# Side-chain swaps in a nanobody against cystatin A

Target, cystatin A: MIPGGLTDAKPATPEIQEMVNKFKTQLEEETNENYEEFEAVEYKTQVVAGINYYVKVRVGEDRYIHMKIFKPLPGQNQDLVLSGYQIDKSKNDELIGFQ

Starting nanobody: QVQLVESGGGLVQPGGSLRLSCAASGFEGYDLSEILMGWFRQAPGQGLEAVAAINGDGSNTYYADSVKGRFTISRDNSKNTLYLQMNSLRAEDTAVYYCAAVDILDIGPSIDDYYWGQGTLVTVSS

Folding the sequences together gives this model.
Amino acid sequence: MIPGGLTDAKPATPEIQEMVNKFKTQLEEETNENYEEFEAVEYKTQVVAGINYYVKVRVGEDRYIHMKIFKPLPGQNQDLVLSGYQIDKSKNDELIGFQ
Amino acid sequence: QVQLVESGGGLVQPGGSLRLSCAASGFEGYDLSEILMGWFRQAPGQGLEAVAAINGDGSNTYYADSVKGRFTISRDNSKNTLYLQMNSLRAEDTAVYYCAAVDILDIGPSIDDYYWGQGTLVTVSS
Repeated sequence: MIPGGLTDAKPATPEIQEMVNKFKTQLEEETNENYEEFEAVEYKTQVVAGINYYVKVRVGEDRYIHMKIFKPLPGQNQDLVLSGYQIDKSKNDELIGFQ
Repeated sequence: QVQLVESGGGLVQPGGSLRLSCAASGFEGYDLSEILMGWFRQAPGQGLEAVAAINGDGSNTYYADSVKGRFTISRDNSKNTLYLQMNSLRAEDTAVYYCAAVDILDIGPSIDDYYWGQGTLVTVSS
């Protein structure tokens, strides 16, 4: 169902860029694309049994992807996970929660 | 330099209440809006379980299903203190409860990113 509240959007930081970079190759394989540009521009977070990061990533002229990345709380699998993504987003599409 | 100190644990009968506190220090220079805090517990012979978490400004909370409706997490940033109000306690809530904090922009392994308190024992017994 609809996840709990997301924060307001914040400008991406070098740490957020590093986070999305970890999944660039996986994303390219799943979408059958080669992303010459891969720039995180903003993000929102959500507290769950960990932290969901929803990141808006620019991948070309007026072409964006929304990525959902999960960081688990301690005591379980500790690796970041690419939980999902939405392609073919535009600059003004707001980050909203998705499955 | 970051330190978390829990208090408020003890022995209580089923149906009773306790309030845990976690005094935090050493966060000078951090953006508190980026600091997630939470309560974790470990029962004898069990792994670590996340109980509740709250984001920097208190706008987002998480509760494990086993405690929803009974426990309330809150924080007072003016005192750098995290709280867990535990009501309607049950025997299965018996555990050592740990306070933890993390900067949500630290993307390393979760266990190494968190600052941890030493724990406070809660025993629920008739």

The site spans the target's helix (E15 to K22), a strand surface including Y43, V47, I51 and Y53, and loops carrying G5, V48 and P74. Numbering is sequential along each chain, and target residues are labelled as such. All structures and outcomes here are computed, with no experiment behind them.

## Y62->M/I107->R/S110->E

In the starting nanobody, Y62 in CDR2 covers target V47, V48 and A49. In CDR3, I107 rests on target E18 and M19, and S110 grazes target Q78. Predicted binding is far weaker. The variant has no reliable pose, so contacts cannot explain the loss.

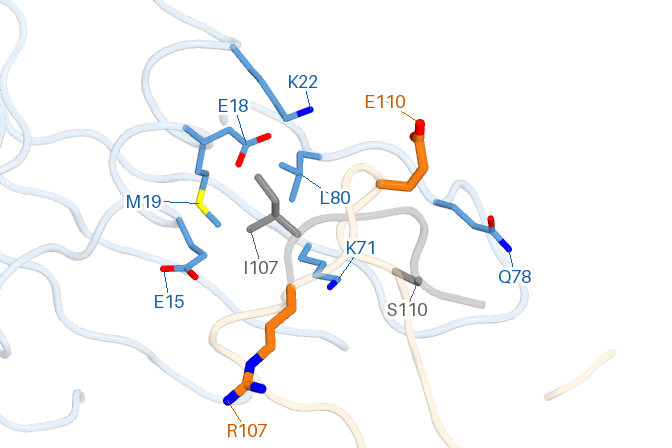
I107->R/S110->E overlaid on the earlier pose near target E18, M19 and Q78, with old side chains gray, new ones orange and target residues blue. Dashes in these pictures mark polar contacts in a single prediction; some don't hold up in repeat predictions, and the text doesn't count them.

## I104->F

I104 in CDR3 lies against target I51, its backbone hydrogen-bonded to target Y53. The swap is predicted to be harmful. Phenylalanine keeps both contacts and reaches target T45, so the cause is unclear, though a rigid ring may fit less well.

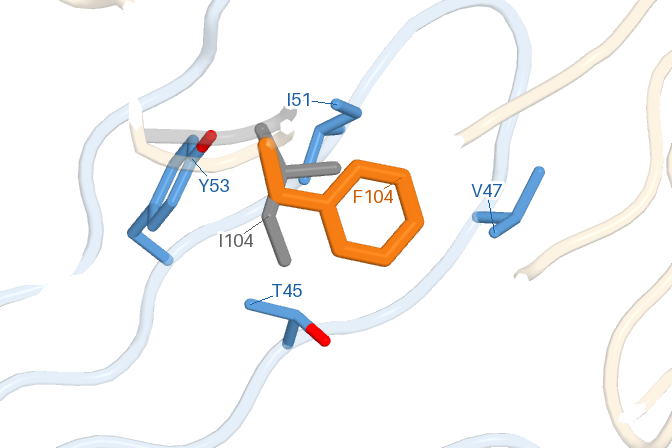
I104->F beside target T45, I51 and Y53.

## E34->F/Y62->F/Y114->V

E34 in CDR1 brushes target K10 and Y43, Y62 covers target V47 to A49, and Y114 in CDR3 meets target P74. This variant comes out behind in the prediction. F34 leans on target K10 and V114 retains target P74, but F62 leaves target V47. Binder D113 also loses its salt bridge to target K71, so several changes may contribute.

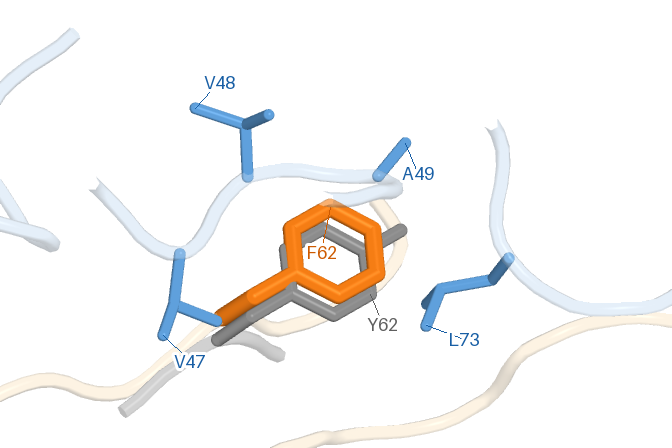
Y62->F beside target V47, V48 and A49.

## Y62->F/D106->P/Y114->K

Y62 and Y114 sit on target V47 to A49 and P74 respectively, while D106 in CDR3 skims target K71. The result is a large predicted loss. The pose shifts, with P106 against the target helix, and both K114 and framework F40 are off target P74. Uncovering that nonpolar loop is a plausible cost.

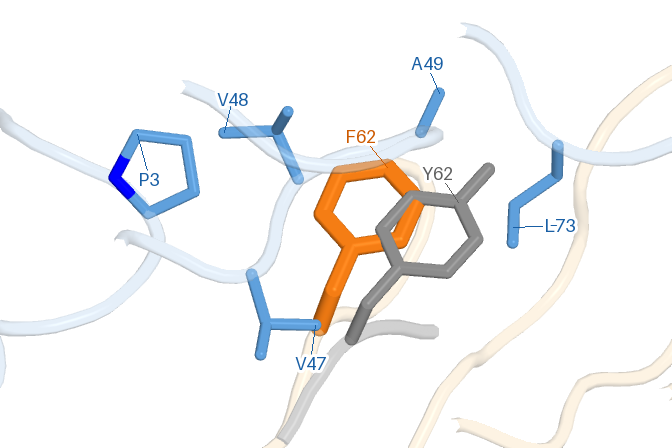
Y62->F with target P3, V47 to A49 and L73.

## L36->K/Y62->H

L36 in CDR1 contacts target V47 and I51, next to Y62 on target V47 to A49. The pair is predicted to destabilize the complex severely. No dependable pose emerges, but charged or polar groups probably suit this hydrophobic patch poorly.

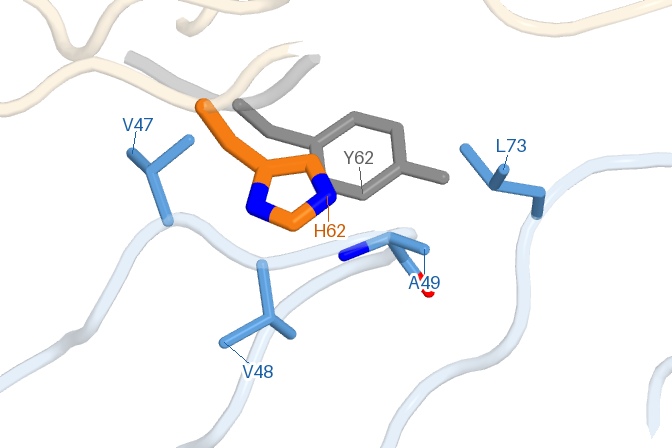
Y62->H near target V47 to A49 and L73.

## L36->F/S59->G/N60->S

L36 touches target V47 and I51. In CDR2, S59 has no lasting partner, while N60 lies on target G5 and V47, hydrogen-bonding to the former's backbone. Predicted binding is weaker. F36 adds target L73 and S60 bonds to the backbone of target G5 and V47, so the contacts offer no clear explanation.

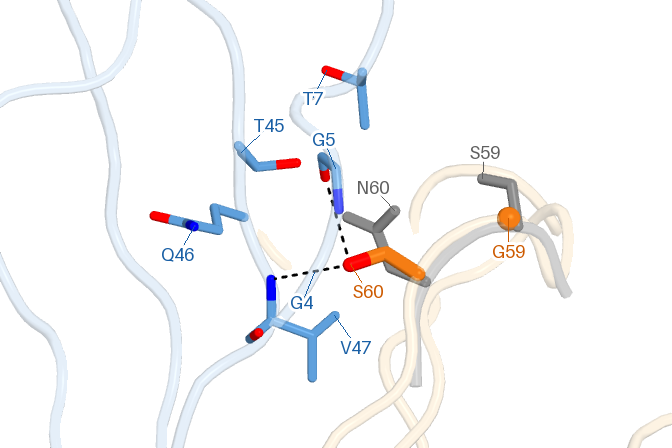
S59->G/N60->S near target G5 and V47.

## I104->S/D106->W

I104 rests on target I51, and D106 only grazes target K71. The variant falls behind in the prediction. S104 keeps the backbone bond to target Y53 but loses the hydrophobic contact, W106 gains nothing, and binder D113 loses its salt bridge. Serine is probably too small and polar for this surface, though its effect is not isolated.

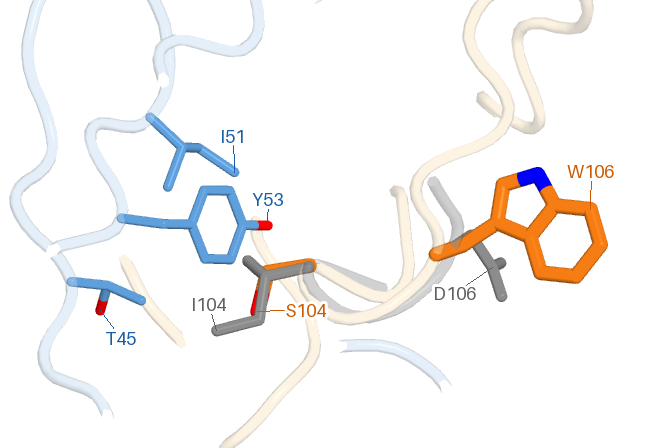
I104->S/D106->W with target T45, I51 and Y53.

## D106->S/P109->A

In CDR3, D106 and P109 lightly touch target K71 and Q78 respectively. The pair is predicted to stabilize the complex, and this variant becomes the working design. The backbone of S106 hydrogen-bonds to target K71, and binder I107 reaches target E15. Removing a charge and a rigid proline may let the loop settle more closely.

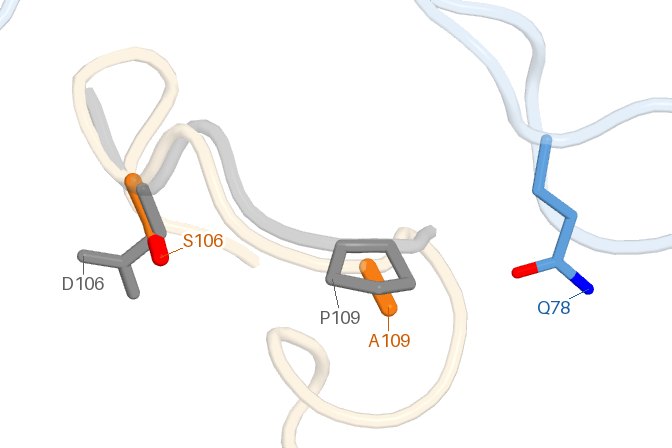
D106->S/P109->A with target Q78.

## Y114->W

Y114 lies against target P74. Predicted binding is stronger, and W114 joins the working design. Tryptophan spans target L73 as well as P74, and its broader ring probably buries more nonpolar surface. The gain comes even though binder S106 loses its backbone bond.

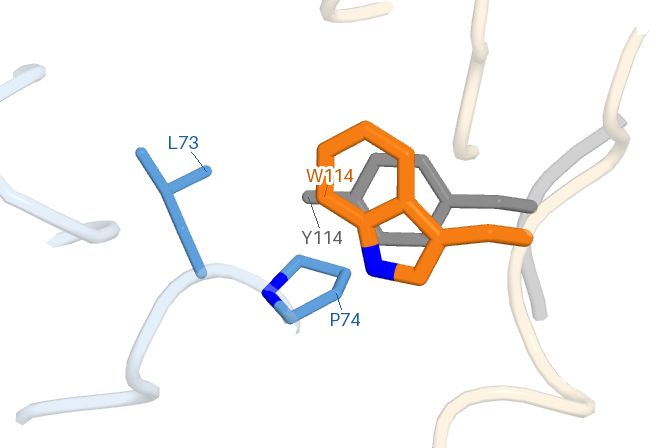
Y114->W beside target L73 and P74.

## L105->V

L105 in CDR3 nestles among target E15, I16 and Y43. Shortening it brings a predicted loss. Valine retains only target Y43, suggesting that leucine's length is needed to bridge strand and helix.

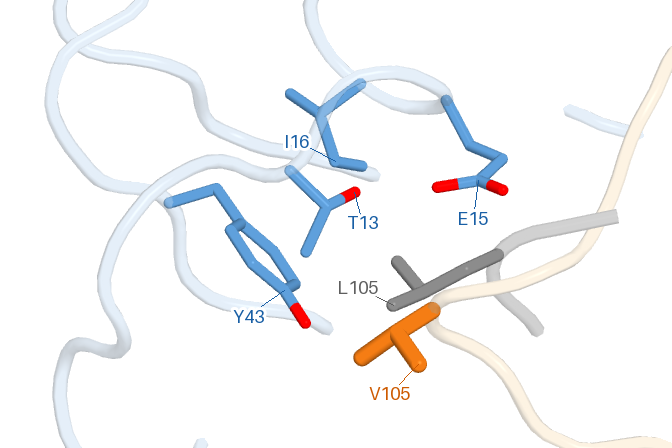
L105->V among target E15, I16 and Y43.

## L105->K/S110->M

L105 bridges target E15, I16 and Y43, while S110 has no stable contact. These swaps are predicted to be harmful. K105 trades those partners for target T13, and M110 merely brushes target K71. Losing the leucine's hydrophobic fit is the likelier cause.

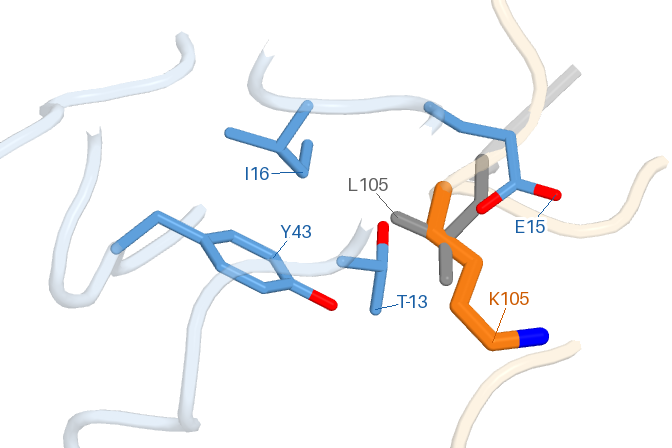
L105->K near target T13, E15, I16 and Y43.

## S33->E/I111->N/W114->I

S33 in CDR1 grazes target K10, I111 in CDR3 has no steady partner, and W114 covers target L73 and P74. The variant comes out far behind in the prediction. E33 and N111 make only glancing contacts, and I114 gives up target L73. This fits a need for a broad ring, although the other swaps may share the cost.

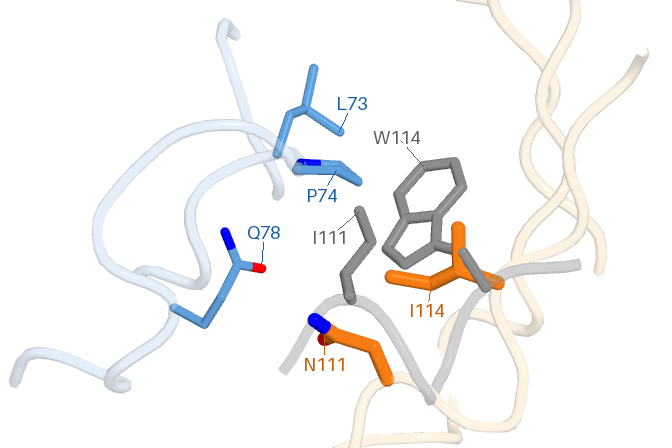
I111->N/W114->I near target L73, P74 and Q78.

## N60->L/A109->K/S110->Q

In the working design, N60 touches target G5 and bonds to the backbone of target V47, while A109 and S110 lack stable contacts. Predicted binding weakens. L60 lies on target G5 and L6, and K109 and Q110 find no partner. Leucine's side chain cannot hydrogen-bond, which may account for the loss.

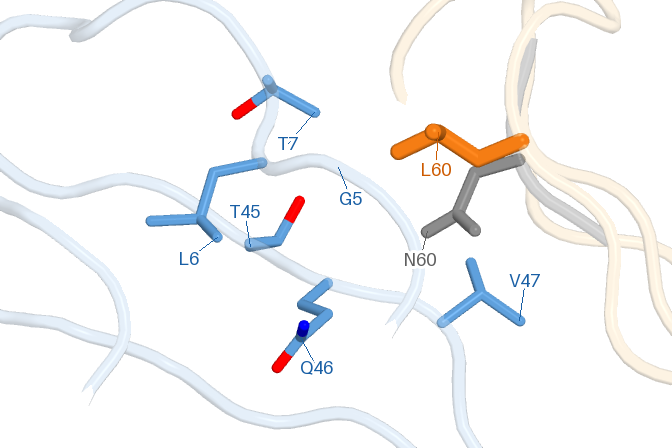
N60->L beside target G5, L6 and V47.

## I104->L/L105->K/A109->T

I104 sits on target T45 and I51, L105 meets target E15, I16 and Y43, and A109 is unengaged. Together the swaps are predicted to destabilize the complex. T109 gains target Q78 and L80, but L104 loses target T45 and K105 makes only faint contacts. The looser hydrophobic core probably outweighs the gain at the edge.

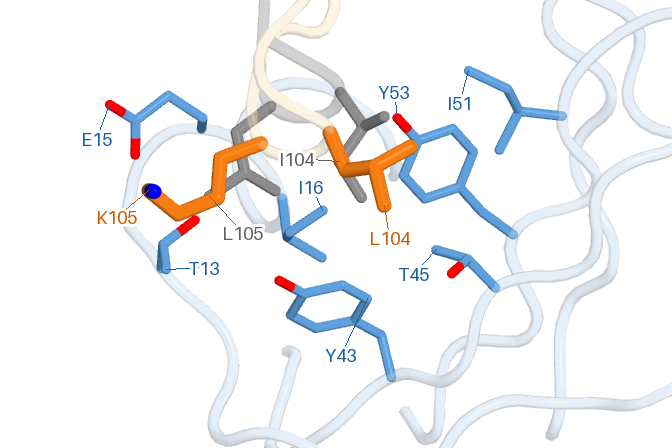
I104->L/L105->K with target E15, Y43, T45 and I51.

## S33->T/E34->D/N55->F

S33 brushes target K10, E34 forms a salt bridge with that lysine and a hydrogen bond with target Y43, and N55 in CDR2 skims target T7 and V47. The outcome is a predicted loss. T33 bonds to target K10, D34 keeps only the salt bridge, and F55 presses on target T7 and V47. These contacts do not single out a cause.

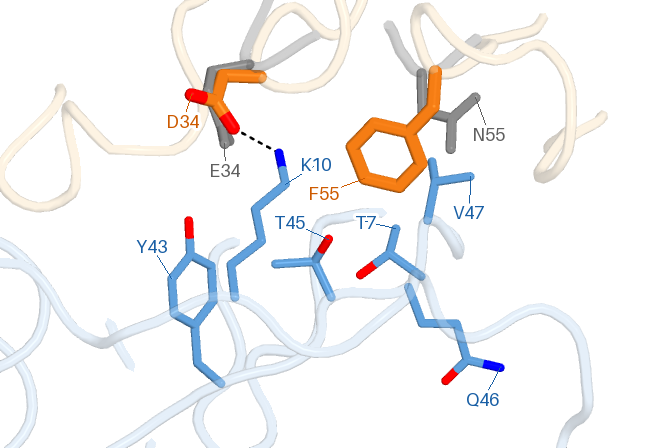
E34->D/N55->F near target T7, K10, Y43 and V47.

## N60->T/A109->R

N60 hydrogen-bonds to the backbone of target V47, and A109 has no regular partner. The pair is predicted to be harmful. T60 stays against target G5 and V47 without that bond, and R109 adds nothing. Threonine may place its hydroxyl poorly for the target backbone.

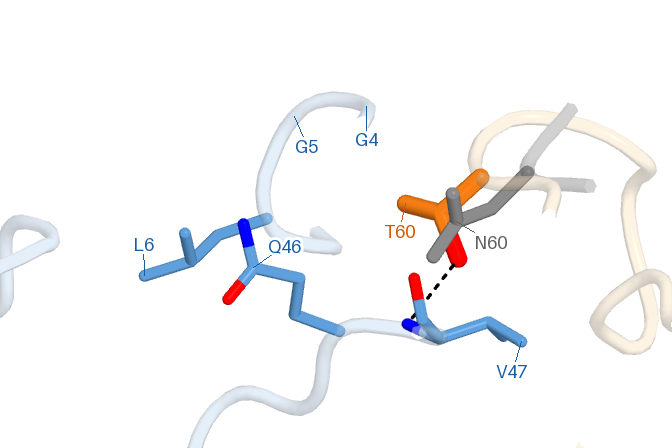
N60->T beside target G5 and V47.

## E34->D/N60->Q/G108->S

E34 engages target K10 and Y43, N60 meets target G5 and V47, and G108 in CDR3 makes no lasting contact. This variant comes out ahead in the prediction and becomes the working design. Q60 hydrogen-bonds to the backbone of target G5, T45 and V47, D34 keeps the salt bridge, and S108 grazes target K71. Binder S106 regains its backbone bond, and A109 reaches target Q78 and D79. Glutamine's longer reach plausibly helps, but no swap here is tested alone.

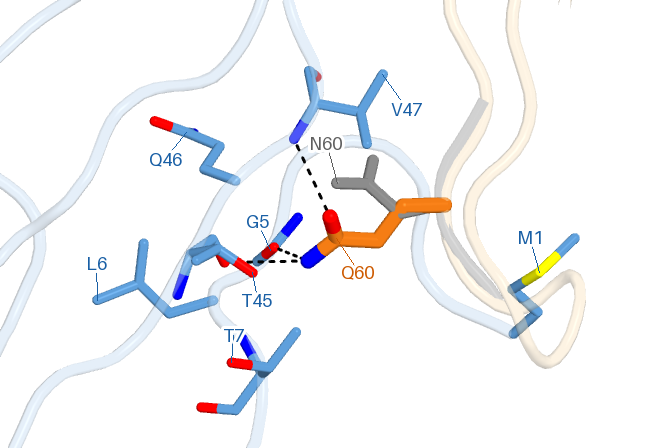
N60->Q with target G5, T45, Q46 and V47.

## E34->D/N60->Q/D106->S/G108->S/P109->A/Y114->W

The best design overall carries these swaps, and its predicted binding is far stronger than the starting nanobody's.

Final nanobody: QVQLVESGGGLVQPGGSLRLSCAASGFEGYDLSDILMGWFRQAPGQGLEAVAAINGDGSQTYYADSVKGRFTISRDNSKNTLYLQMNSLRAEDTAVYYCAAVDILSISASIDDWYWGQGTLVTVSS

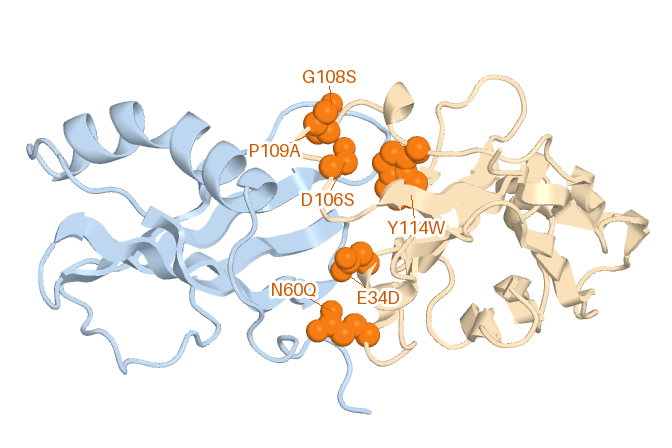
The final complex, with the target pale blue, the binder pale orange and side chains that differ from the start as orange spheres.

## What cystatin A wants from a binder

The predictions favor closely fitted hydrophobic side chains in CDR3. Single swaps give the clearest evidence: isoleucine over phenylalanine at 104 against target I51, leucine over valine at 105 between the target's helix and strand, and tryptophan over tyrosine at 114 across target L73 and P74. Binder L36, Y62 and I107, with framework F40, A50 and W116, extend this nonpolar surface.

Combined swaps suggest, less firmly, a long hydrogen-bonding amide at 60 for the target backbone, an acid at 34 for target K10, and small residues at 106 and 109. The predictions disfavor variants that put positive charge at binder positions 36, 105, 107 or 114, replace Y62, or shrink the side chains at 104, 105 or 114.